The target was a globin from Betaproteobacteria.

Target sequence: MRFNTMMVIPLFCLGCMMQPKPEASLYQRIGGLPMLTRISNQTLDIVSKDPKTSRSFEGVKMKTLKESLTNFLCVKTGGDCVYEGETMHKSHADLHITTAEFELMVDVLRERLDVNGVGTREKNELLKILAPMKRDIVTD

Starting antibody Fv, numbered sequentially along each chain: VH: EVQLVESGGGLVKPGGSLKLSCAASGFTFSDYFHSWVRQTPEKRLEWVAMINQIGSGTYYPDSVKGRFTISRDNAKNTLYLQMSSLRSEDTAMYYCARNLDMGEFAYWGQGTLVTVSS VL: DIQMTQSPASQSASLGESVTITCLASQTIYSDLAWYQQKPGKSPQLLIYAASDLADGVPSRFSGSGSGTKFSFKISSLQAEDFVSYYCQQYFQDPLTFGGGTKLEIK

Modelled complex:
């Protein structure tokens, strides 16, 4: 695309100048595996210790869960990771997660994204990708 | 072998500016967050800047926010710290660091000395 | 800001003894704590992350423990090269902050 002296006639040239270049993926814009690891670890540390949400984490190997969540988010945001865990429905089928428990966990995730400086656009894109999972996790 | 080599330190008067560089080799530079960490004459360690892999996210403590700018050139495997409005309390050894993930500093350079003095 | 209070500021010990260094965080940092060693004239080196995980190549005589606000770093069977400085650092939230350091000196 060439710019010429017709920049003074802006509408046609502005349209050409406004064409976006390929953007970095959501994975890259969030900060990739390092940021997703930090977010996953912090979210799981908080929810596993809060009495309102901790029951679902009793007896769970937290290191394994943290790695699994990190890889899941990596895949869902467009990273080059492998997620070999169960579906959300199957992994939560016997836990009887309530709407209230799910909402508290999402609130922690949202707050951790904010505190770690994830931009509003990237936060909203991630939460939008994760929103359909509620029906696979909640059983009330 | 992971190597980080800082340069650009020196003596500068208060209010002055200085740009530090860090040449990276032995790893894929664009895969990692990087930081600048300084050590004062009193041997206190202070984190001063961090940048994500593509440069779209930069992070600073309040003590340097607005005066220091971290940047990177992934084509040149180089990290930068542009310092302006320098104060005597900015006198320190400045280390380039490769983060383990985000907040842990797994590899450090040898440092470059910045002295801010009248 | 999360303040890290490291103690003691200095400590003397003999070869073969064990020492423990403590860091207190002003609020919970869960397990997001690292320990560094710094030899005179050299840059710091990561020894421990996640409160208790040894970095690659770090001898097993170094160990870390704790969670929440209180953390301990222990060196068992002190060797001559261990009489240097040590720092803790939290990475739970920005700004990333360090303890004041501990200088370990040979008796």
């Amino acid at each position: 695309m060439r710019f010429n002296t017709m920049m003074v006639i802006p509408l046609f040239c502005l349209g050409c100048m406004m064409q976006p270049k390929p953007e970095a993926s959501l994975y890259q814009r969030i900060g990739g595996l390092p940021m997703l690891t930090r977010i996953s670890n912090q979210t799981l540390d908080i929810v596993s210790k809060d009495p309102k949400t901790s029951r679902s984490f009793e007896g769970v190997k937290m290191k394994t869960l943290k790695e699994s969540l990190t890889n899941f988010l990596c895949v869902k945001t467009g990273g080059d990771c492998v997620y070999e865990g169960e579906t959300m429905h199957k992994s939560h089928a016997d836990l009887h997660i309530t709407t209230a428990e799910f909402e508290l966990m999402v609130d922690v995730l949202r707050e951790r994204l904010d505190v770690n400086g994830v931009g509003t656009r990237e936060k909203n894109e991630l939460l939008k990708i994760l929103a359909p999972m509620k029906r696979d996790i909640v059983t009330d | 072998e992971v190597q980080l080599v800082e340069s650009g330190g020196g003596l500068v008067k208060p209010g002055g500016s200085l740009k530090l560089s860090c040449a990276a080799s032995g790893f894929t530079f664009s895969d990692y967050f990087h930081s600048w960490v300084r050590q004062t004459p009193e041997k206190r360690l202070e984190w001063v800047a961090m940048i994500n892999q593509i440069g779209s996210g930069t992070y600073y403590p309040d003590s340097v926010k607005g005066r220091f700018t971290i940047s990177r050139d992934n084509a040149k495997n180089t990290l930068y710290l542009q310092m302006s409005s320098l104060r005597s309390e900015d006198t320190a050894m400045y280390y380039c660091a490769r983060n383990l993930d985000m907040g842990e500093f797994a590899y450090w350079g040898q440092g470059t000395l910045v002295t801010v003095s009248s | 800001d999360i303040q890290m209070t490291q103690s003691p500021a200095s400590q003397s010990a003999s070869l073969g003894e064990s020492v423990t260094i403590t860091c207190l965080a002003s609020q919970t940092i869960y397990s997001d704590l690292a320990w560094y060693q710094q030899k005179p004239g050299k840059s710091p080196q990561l020894l421990i992350y996640a409160a208790s995980d040894l970095a690659d190549g770090v001898p097993s005589r170094f160990s870390g423990s704790g969670s929440g606000t209180k953390f301990s770093f222990k060196i068992s069977s002190l060797q001559a090269e261990d009489f240097v400085s040590y720092y803790c650092q939290q990475y739970f939230q920005d700004p990333l902050t360090f303890g004041g350091g501990t200088k370990l000196e040979i008796k």

Every structure and binding outcome described here was computed, and none was measured in an experiment.

## Design 1: heavy-chain 102, light-chain 32

This design changed heavy-chain methionine 102 to glutamine and light-chain aspartate 32 to histidine. The methionine had rested on target Pro34, Met35 and Arg38, while the aspartate lay near the similarly charged target Asp45. The pair scored far below the start and was dropped. No reliable complex emerged. Glutamine may have been too polar for that patch, but neither substitution was tested alone.

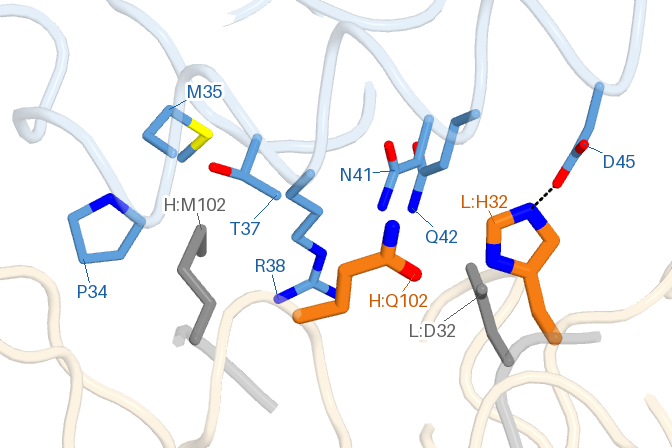
Heavy-chain methionine 102 to glutamine and light-chain aspartate 32 to histidine near target Pro34, Arg38 and Asp45, with old side chains gray, new ones orange and target residues blue. Each close-up shows one of several predicted models, with close polar atoms joined by dashes; some don't hold up in repeat predictions, and the text doesn't count them.

## Design 2: heavy-chain 52 and 53

Heavy-chain asparagine 52 to aspartate was paired with glutamine 53 to tyrosine in CDR-H2. Asn52 had grazed target Arg29, and Gln53 had hydrogen-bonded to the backbone of target Gly31. Together they were predicted to diminish binding sharply. The binding mode became uncertain, perhaps through loss of that hydrogen bond, although the added charge could also have contributed.

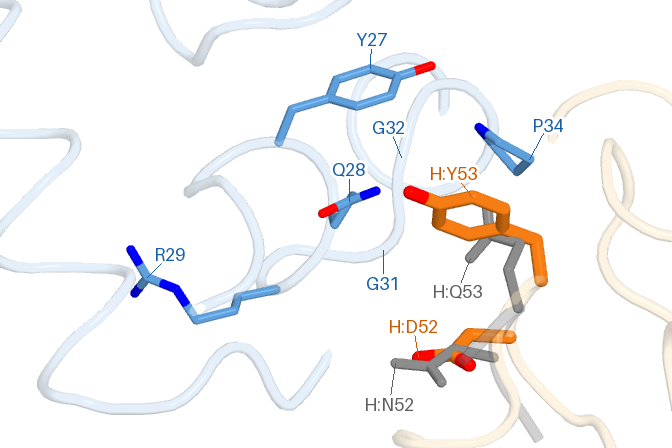
Heavy-chain asparagine 52 to aspartate and glutamine 53 to tyrosine, near target Arg29 and Gly31.

## Design 3: heavy-chain 102, light-chain 93

Heavy-chain methionine 102 to isoleucine, over target Pro34, Met35 and Arg38, accompanied light-chain glutamine 93 to asparagine. Gln93 had only brushed target Arg38 and Val115. The result scored level with the start, which remained the working design. Ile102 kept methionine's contacts, Asn93 hydrogen-bonded to target Arg112, and new packing elsewhere included heavy-chain Phe33 against target Met35. The contacts did not explain why these additions brought no gain.

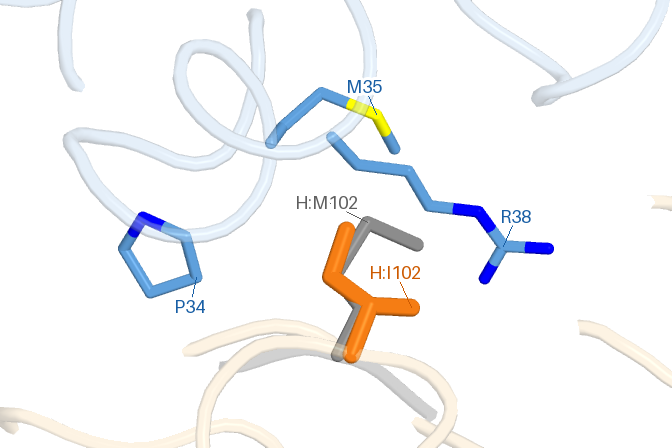
Heavy-chain methionine 102 to isoleucine, beside target Pro34, Met35 and Arg38.

## Design 4: light-chain 30

Light-chain tyrosine 30 to lysine replaced a CDR-L1 ring lying across target Asp45, Ile46 and Lys49. It scored far below the working design, and the antibody could not be placed reliably. Lysine probably lacked the ring's broad packing surface and may have been repelled by target Lys49.

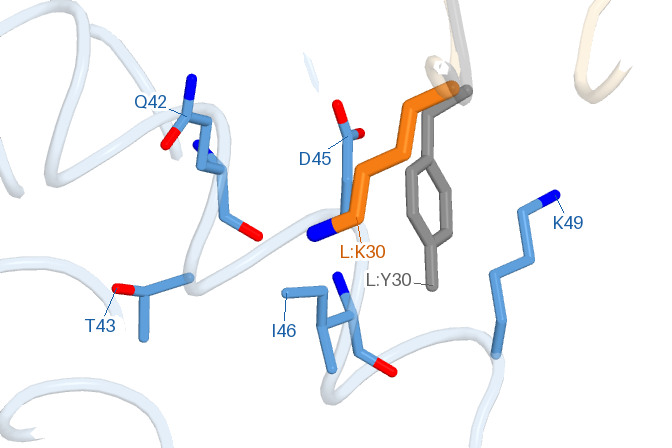
Light-chain tyrosine 30 to lysine, overlaid on the earlier design's pose near target Asp45, Ile46 and Lys49.

## Design 5: heavy-chain 59

Heavy-chain tyrosine 59 to proline altered a residue in faint contact with target Met35, Asn116 and Gly117. Predicted binding diminished greatly, leaving no dependable pose. Because proline restricts the backbone and lacks an amide hydrogen, it may have distorted CDR-H2.

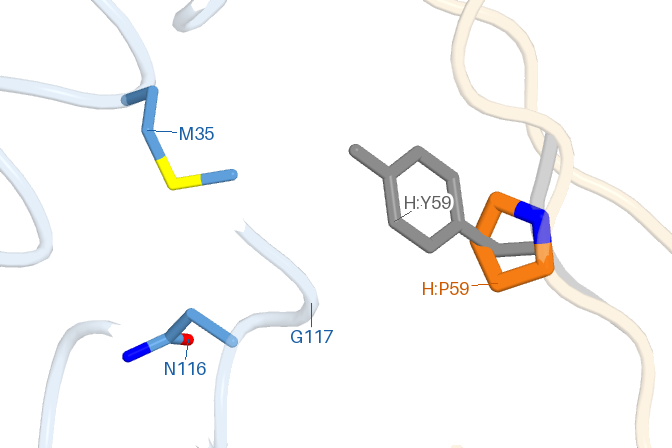
Heavy-chain tyrosine 59 to proline, overlaid on the earlier design's pose near target Met35, Asn116 and Gly117.

## Design 6: heavy-chain 102

Heavy-chain methionine 102 to valine shortened the CDR-H3 side chain facing target Pro34, Met35 and Arg38. The substitution was predicted to boost binding greatly, and this became the working design. Valine kept the same partners, while heavy-chain Phe33 reached target Met35. That contact had also appeared with isoleucine, so it could not alone explain the gain. A smaller hydrophobic residue may simply have fitted more snugly against the helix.

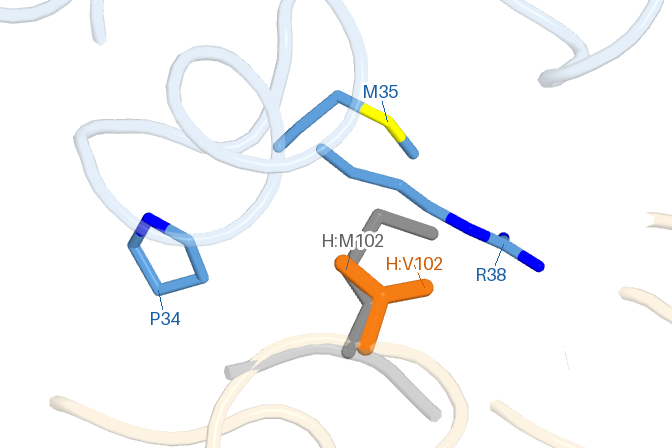
Heavy-chain methionine 102 to valine, beside target Pro34, Met35 and Arg38.

## Design 7: light-chain 92

Light-chain phenylalanine 92 to leucine changed a CDR-L3 residue that both leaned on target Gln42 and hydrogen-bonded to it through the backbone. The variant scored far below the working design and yielded no trustworthy complex. Since leucine offered the same backbone groups, the ring's size and flat shape were the likely loss.

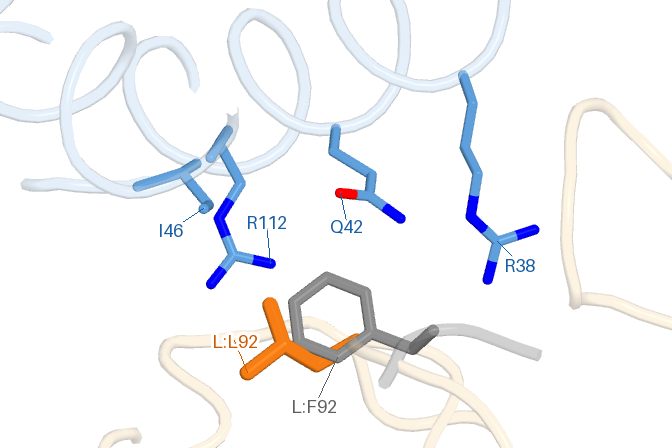
Light-chain phenylalanine 92 to leucine, near target Gln42, Ile46 and Arg112.

## Design 8: heavy-chain 33

In CDR-H1, heavy-chain phenylalanine 33 to serine replaced the side chain covering target Gly31, Pro34 and Met35. This was predicted to diminish binding severely. The pose was unresolved, but small, polar serine presumably could not cover that largely nonpolar surface.

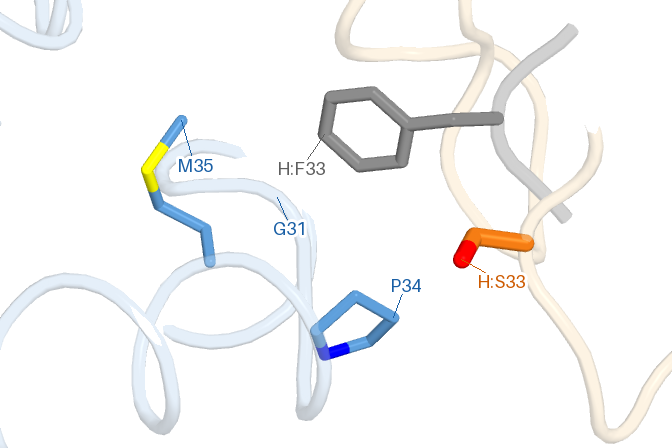
Heavy-chain phenylalanine 33 to serine, beside target Gly31, Pro34 and Met35.

## Design 9: light-chain 91 and 96

Light-chain tyrosine 91 to tryptophan came with leucine 96 to tyrosine. The Tyr91 backbone had hydrogen-bonded to target Arg38, which Leu96 scarcely reached. The pair scored below the working design. Trp91 kept the bond and added packing on that arginine, Tyr96 stayed marginal, and light-chain Asp94 lost its salt bridge to it. Despite contacts gained elsewhere, the larger rings may have crowded the site; their separate effects were unknown.

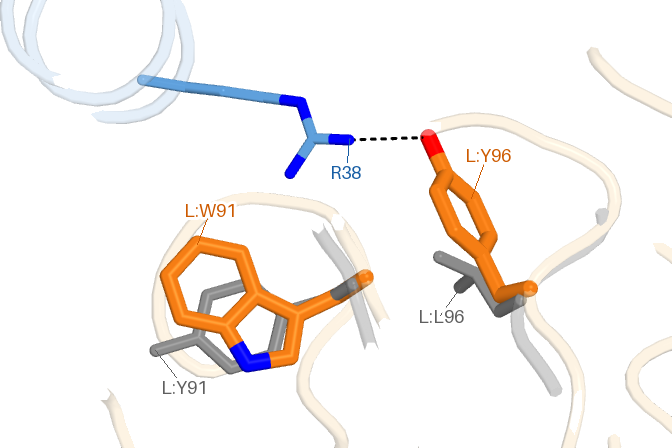
Light-chain tyrosine 91 to tryptophan and leucine 96 to tyrosine, around target Arg38.

## Design 10: heavy-chain 101, light-chain 93

Heavy-chain aspartate 101 to leucine was combined with light-chain glutamine 93 to asparagine. The aspartate had sat against target Pro34, and the glutamine had skimmed target Arg38. Predicted binding received a boost, and both substitutions entered the working design. Leu101 spanned target Pro34 and Thr37, Asn93 hydrogen-bonded to target Arg112, and light-chain Phe92 gained packing on target Ile46 and Arg112. Leucine plausibly suited the proline ring better than a carboxylate did, though neither substitution was isolated.

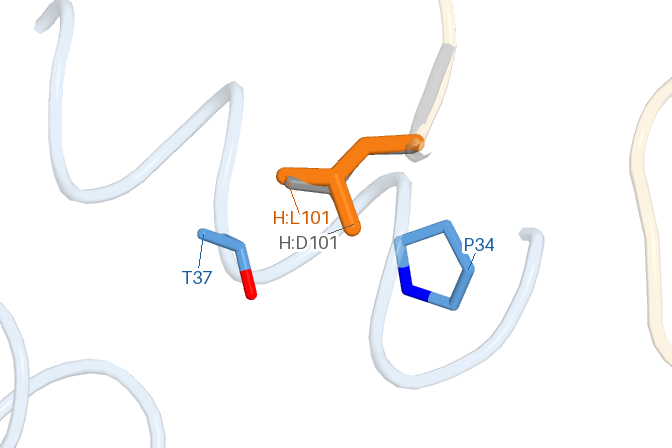
Heavy-chain aspartate 101 to leucine, beside target Pro34 and Thr37.

## Design 11: heavy-chain 54

Heavy-chain isoleucine 54 to methionine exchanged a side chain resting on target Gln28 and Arg29. Predicted binding was essentially unchanged, so isoleucine stayed. Methionine touched the same residues, suggesting some tolerance of shape here. The salt bridge between light-chain Asp94 and target Arg38 disappeared without evident cost.

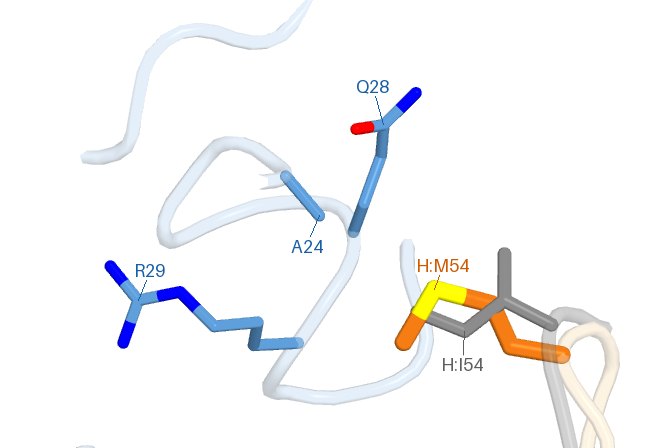
Heavy-chain isoleucine 54 to methionine, near target Ala24, Gln28 and Arg29.

## Design 12: light-chain 30 and 94

This design changed light-chain tyrosine 30 to glutamate and aspartate 94 to serine. The tyrosine had covered target Asp45, Ile46 and Lys49, and the aspartate had paired with target Arg38. It scored below the working design. Glu30 formed a salt bridge with target Lys49 but lost Ile46, Ser94 merely grazed target Val115, and heavy-chain Glu104 took over the arginine pairing. As with lysine at position 30, lost aromatic packing was a plausible cause, though serine may have contributed.

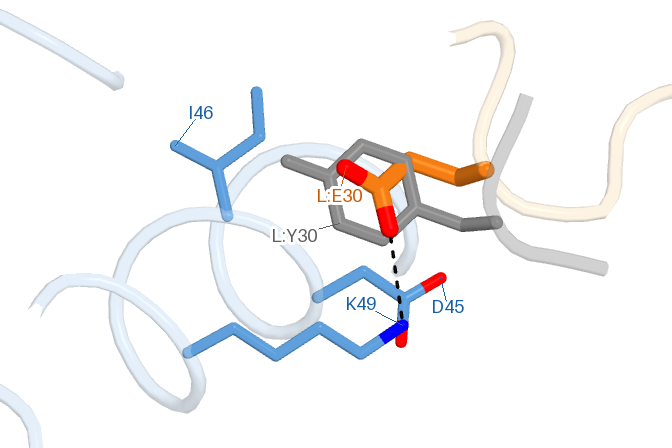
Light-chain tyrosine 30 to glutamate, beside target Asp45, Ile46 and Lys49.

## Design 13: heavy-chain 53

Heavy-chain glutamine 53 to phenylalanine replaced the amide bonded to the backbone of target Gly31. The substitution was predicted to diminish binding steeply. The ring lay against target Gln28, Gly31 and Gly32 but made no hydrogen bond. Together with the earlier tyrosine variant, this suggested that aromatic bulk could not replace a well-placed polar contact.

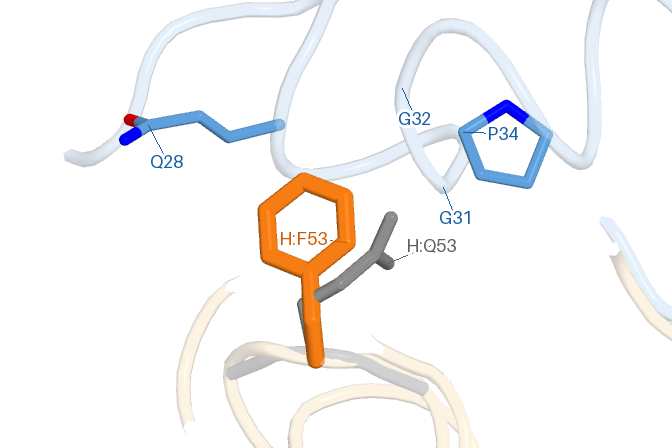
Heavy-chain glutamine 53 to phenylalanine, near target Gln28, Gly31 and Gly32.

## Design 14: heavy-chain 33 and 101

Heavy-chain phenylalanine 33 to valine was joined by leucine 101 to phenylalanine. Both old residues had touched target Pro34, with the phenylalanine also on target Gly31 and Met35, and the leucine on target Thr37. The combination scored far below the working design, without a credible pose. Losing the Phe33 ring could have sufficed, as the serine variant suggested, so the effect of Phe101 remained unknown.

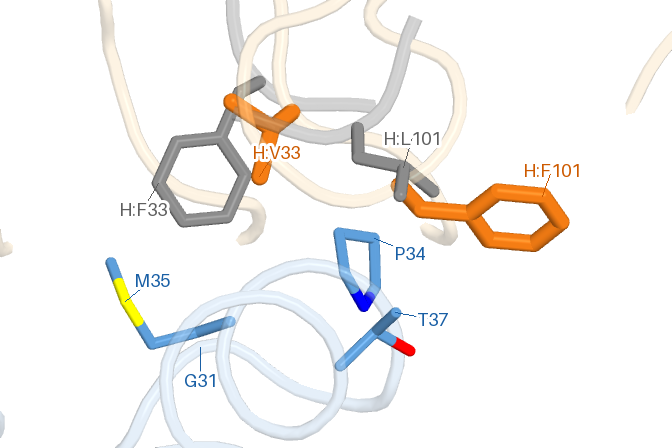
Heavy-chain phenylalanine 33 to valine and leucine 101 to phenylalanine, around target Pro34, Met35 and Thr37.

## Design 15: light-chain 94

Light-chain aspartate 94 to phenylalanine replaced the salt-bridge partner of target Arg38. It scored above the working design and was kept. Phe94 made only glancing contact with target Arg38, Val115 and Asn116, while the light-chain Phe92 backbone gained a hydrogen bond to that arginine. The benefit may therefore have been indirect, through the seating of CDR-L3.

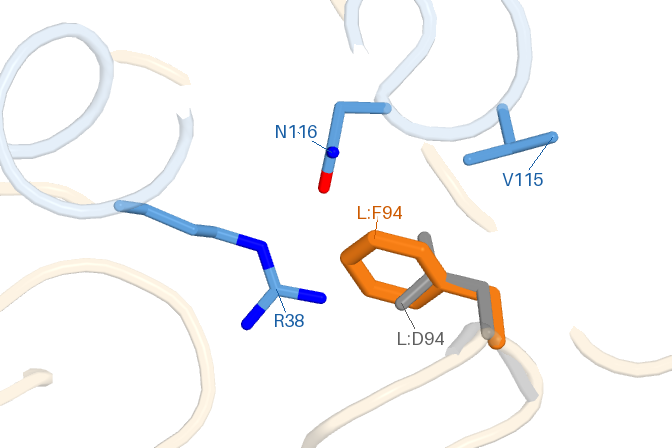
Light-chain aspartate 94 to phenylalanine, near target Arg38, Val115 and Asn116.

## What the predictions favored

Design 15 was the best overall, scoring far above the start with a confidently modelled interface. It carried heavy-chain Leu101 and Val102 and light-chain Asn93 and Phe94.

Final sequence: VH: EVQLVESGGGLVKPGGSLKLSCAASGFTFSDYFHSWVRQTPEKRLEWVAMINQIGSGTYYPDSVKGRFTISRDNAKNTLYLQMSSLRSEDTAMYYCARNLLVGEFAYWGQGTLVTVSS VL: DIQMTQSPASQSASLGESVTITCLASQTIYSDLAWYQQKPGKSPQLLIYAASDLADGVPSRFSGSGSGTKFSFKISSLQAEDFVSYYCQQYFNFPLTFGGGTKLEIK

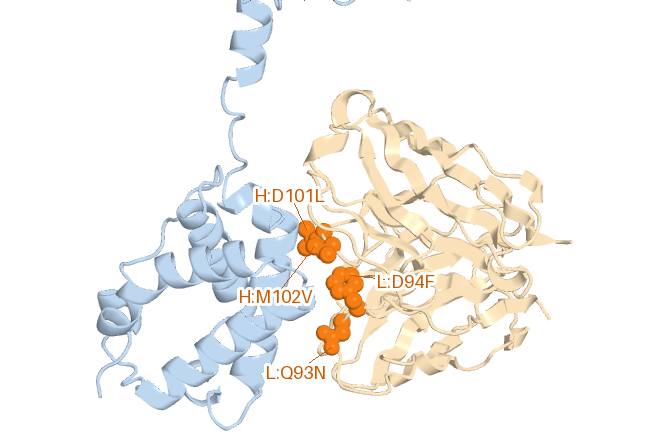
The final complex, with the target pale blue, the binder pale orange and side chains differing from the start as orange spheres.

On the heavy chain, the predictions favored hydrophobic cover around target Pro34: an aromatic ring at 33, compact valine at 102 and, less certainly, leucine at 101. Beside these, they preferred glutamine at 53, bonded to the backbone of target Gly31.

On the light chain, they favored aromatic Tyr30 and Phe92 along the helical target surface from Gln42 to Lys49, with the backbones of positions 91 and 92 holding target Arg38. Phenylalanine was preferred over a salt-bridging aspartate at 94. Asn93 reached target Arg112, although its own value was never separated out.

The predictions argued against removing the rings at heavy-chain 33 or light-chain 30 and 92, placing an aromatic at heavy-chain 53, introducing proline at heavy-chain 59, and enlarging light-chain 91 and 96 together. Additional contacts or salt bridges alone were a poor guide to predicted binding.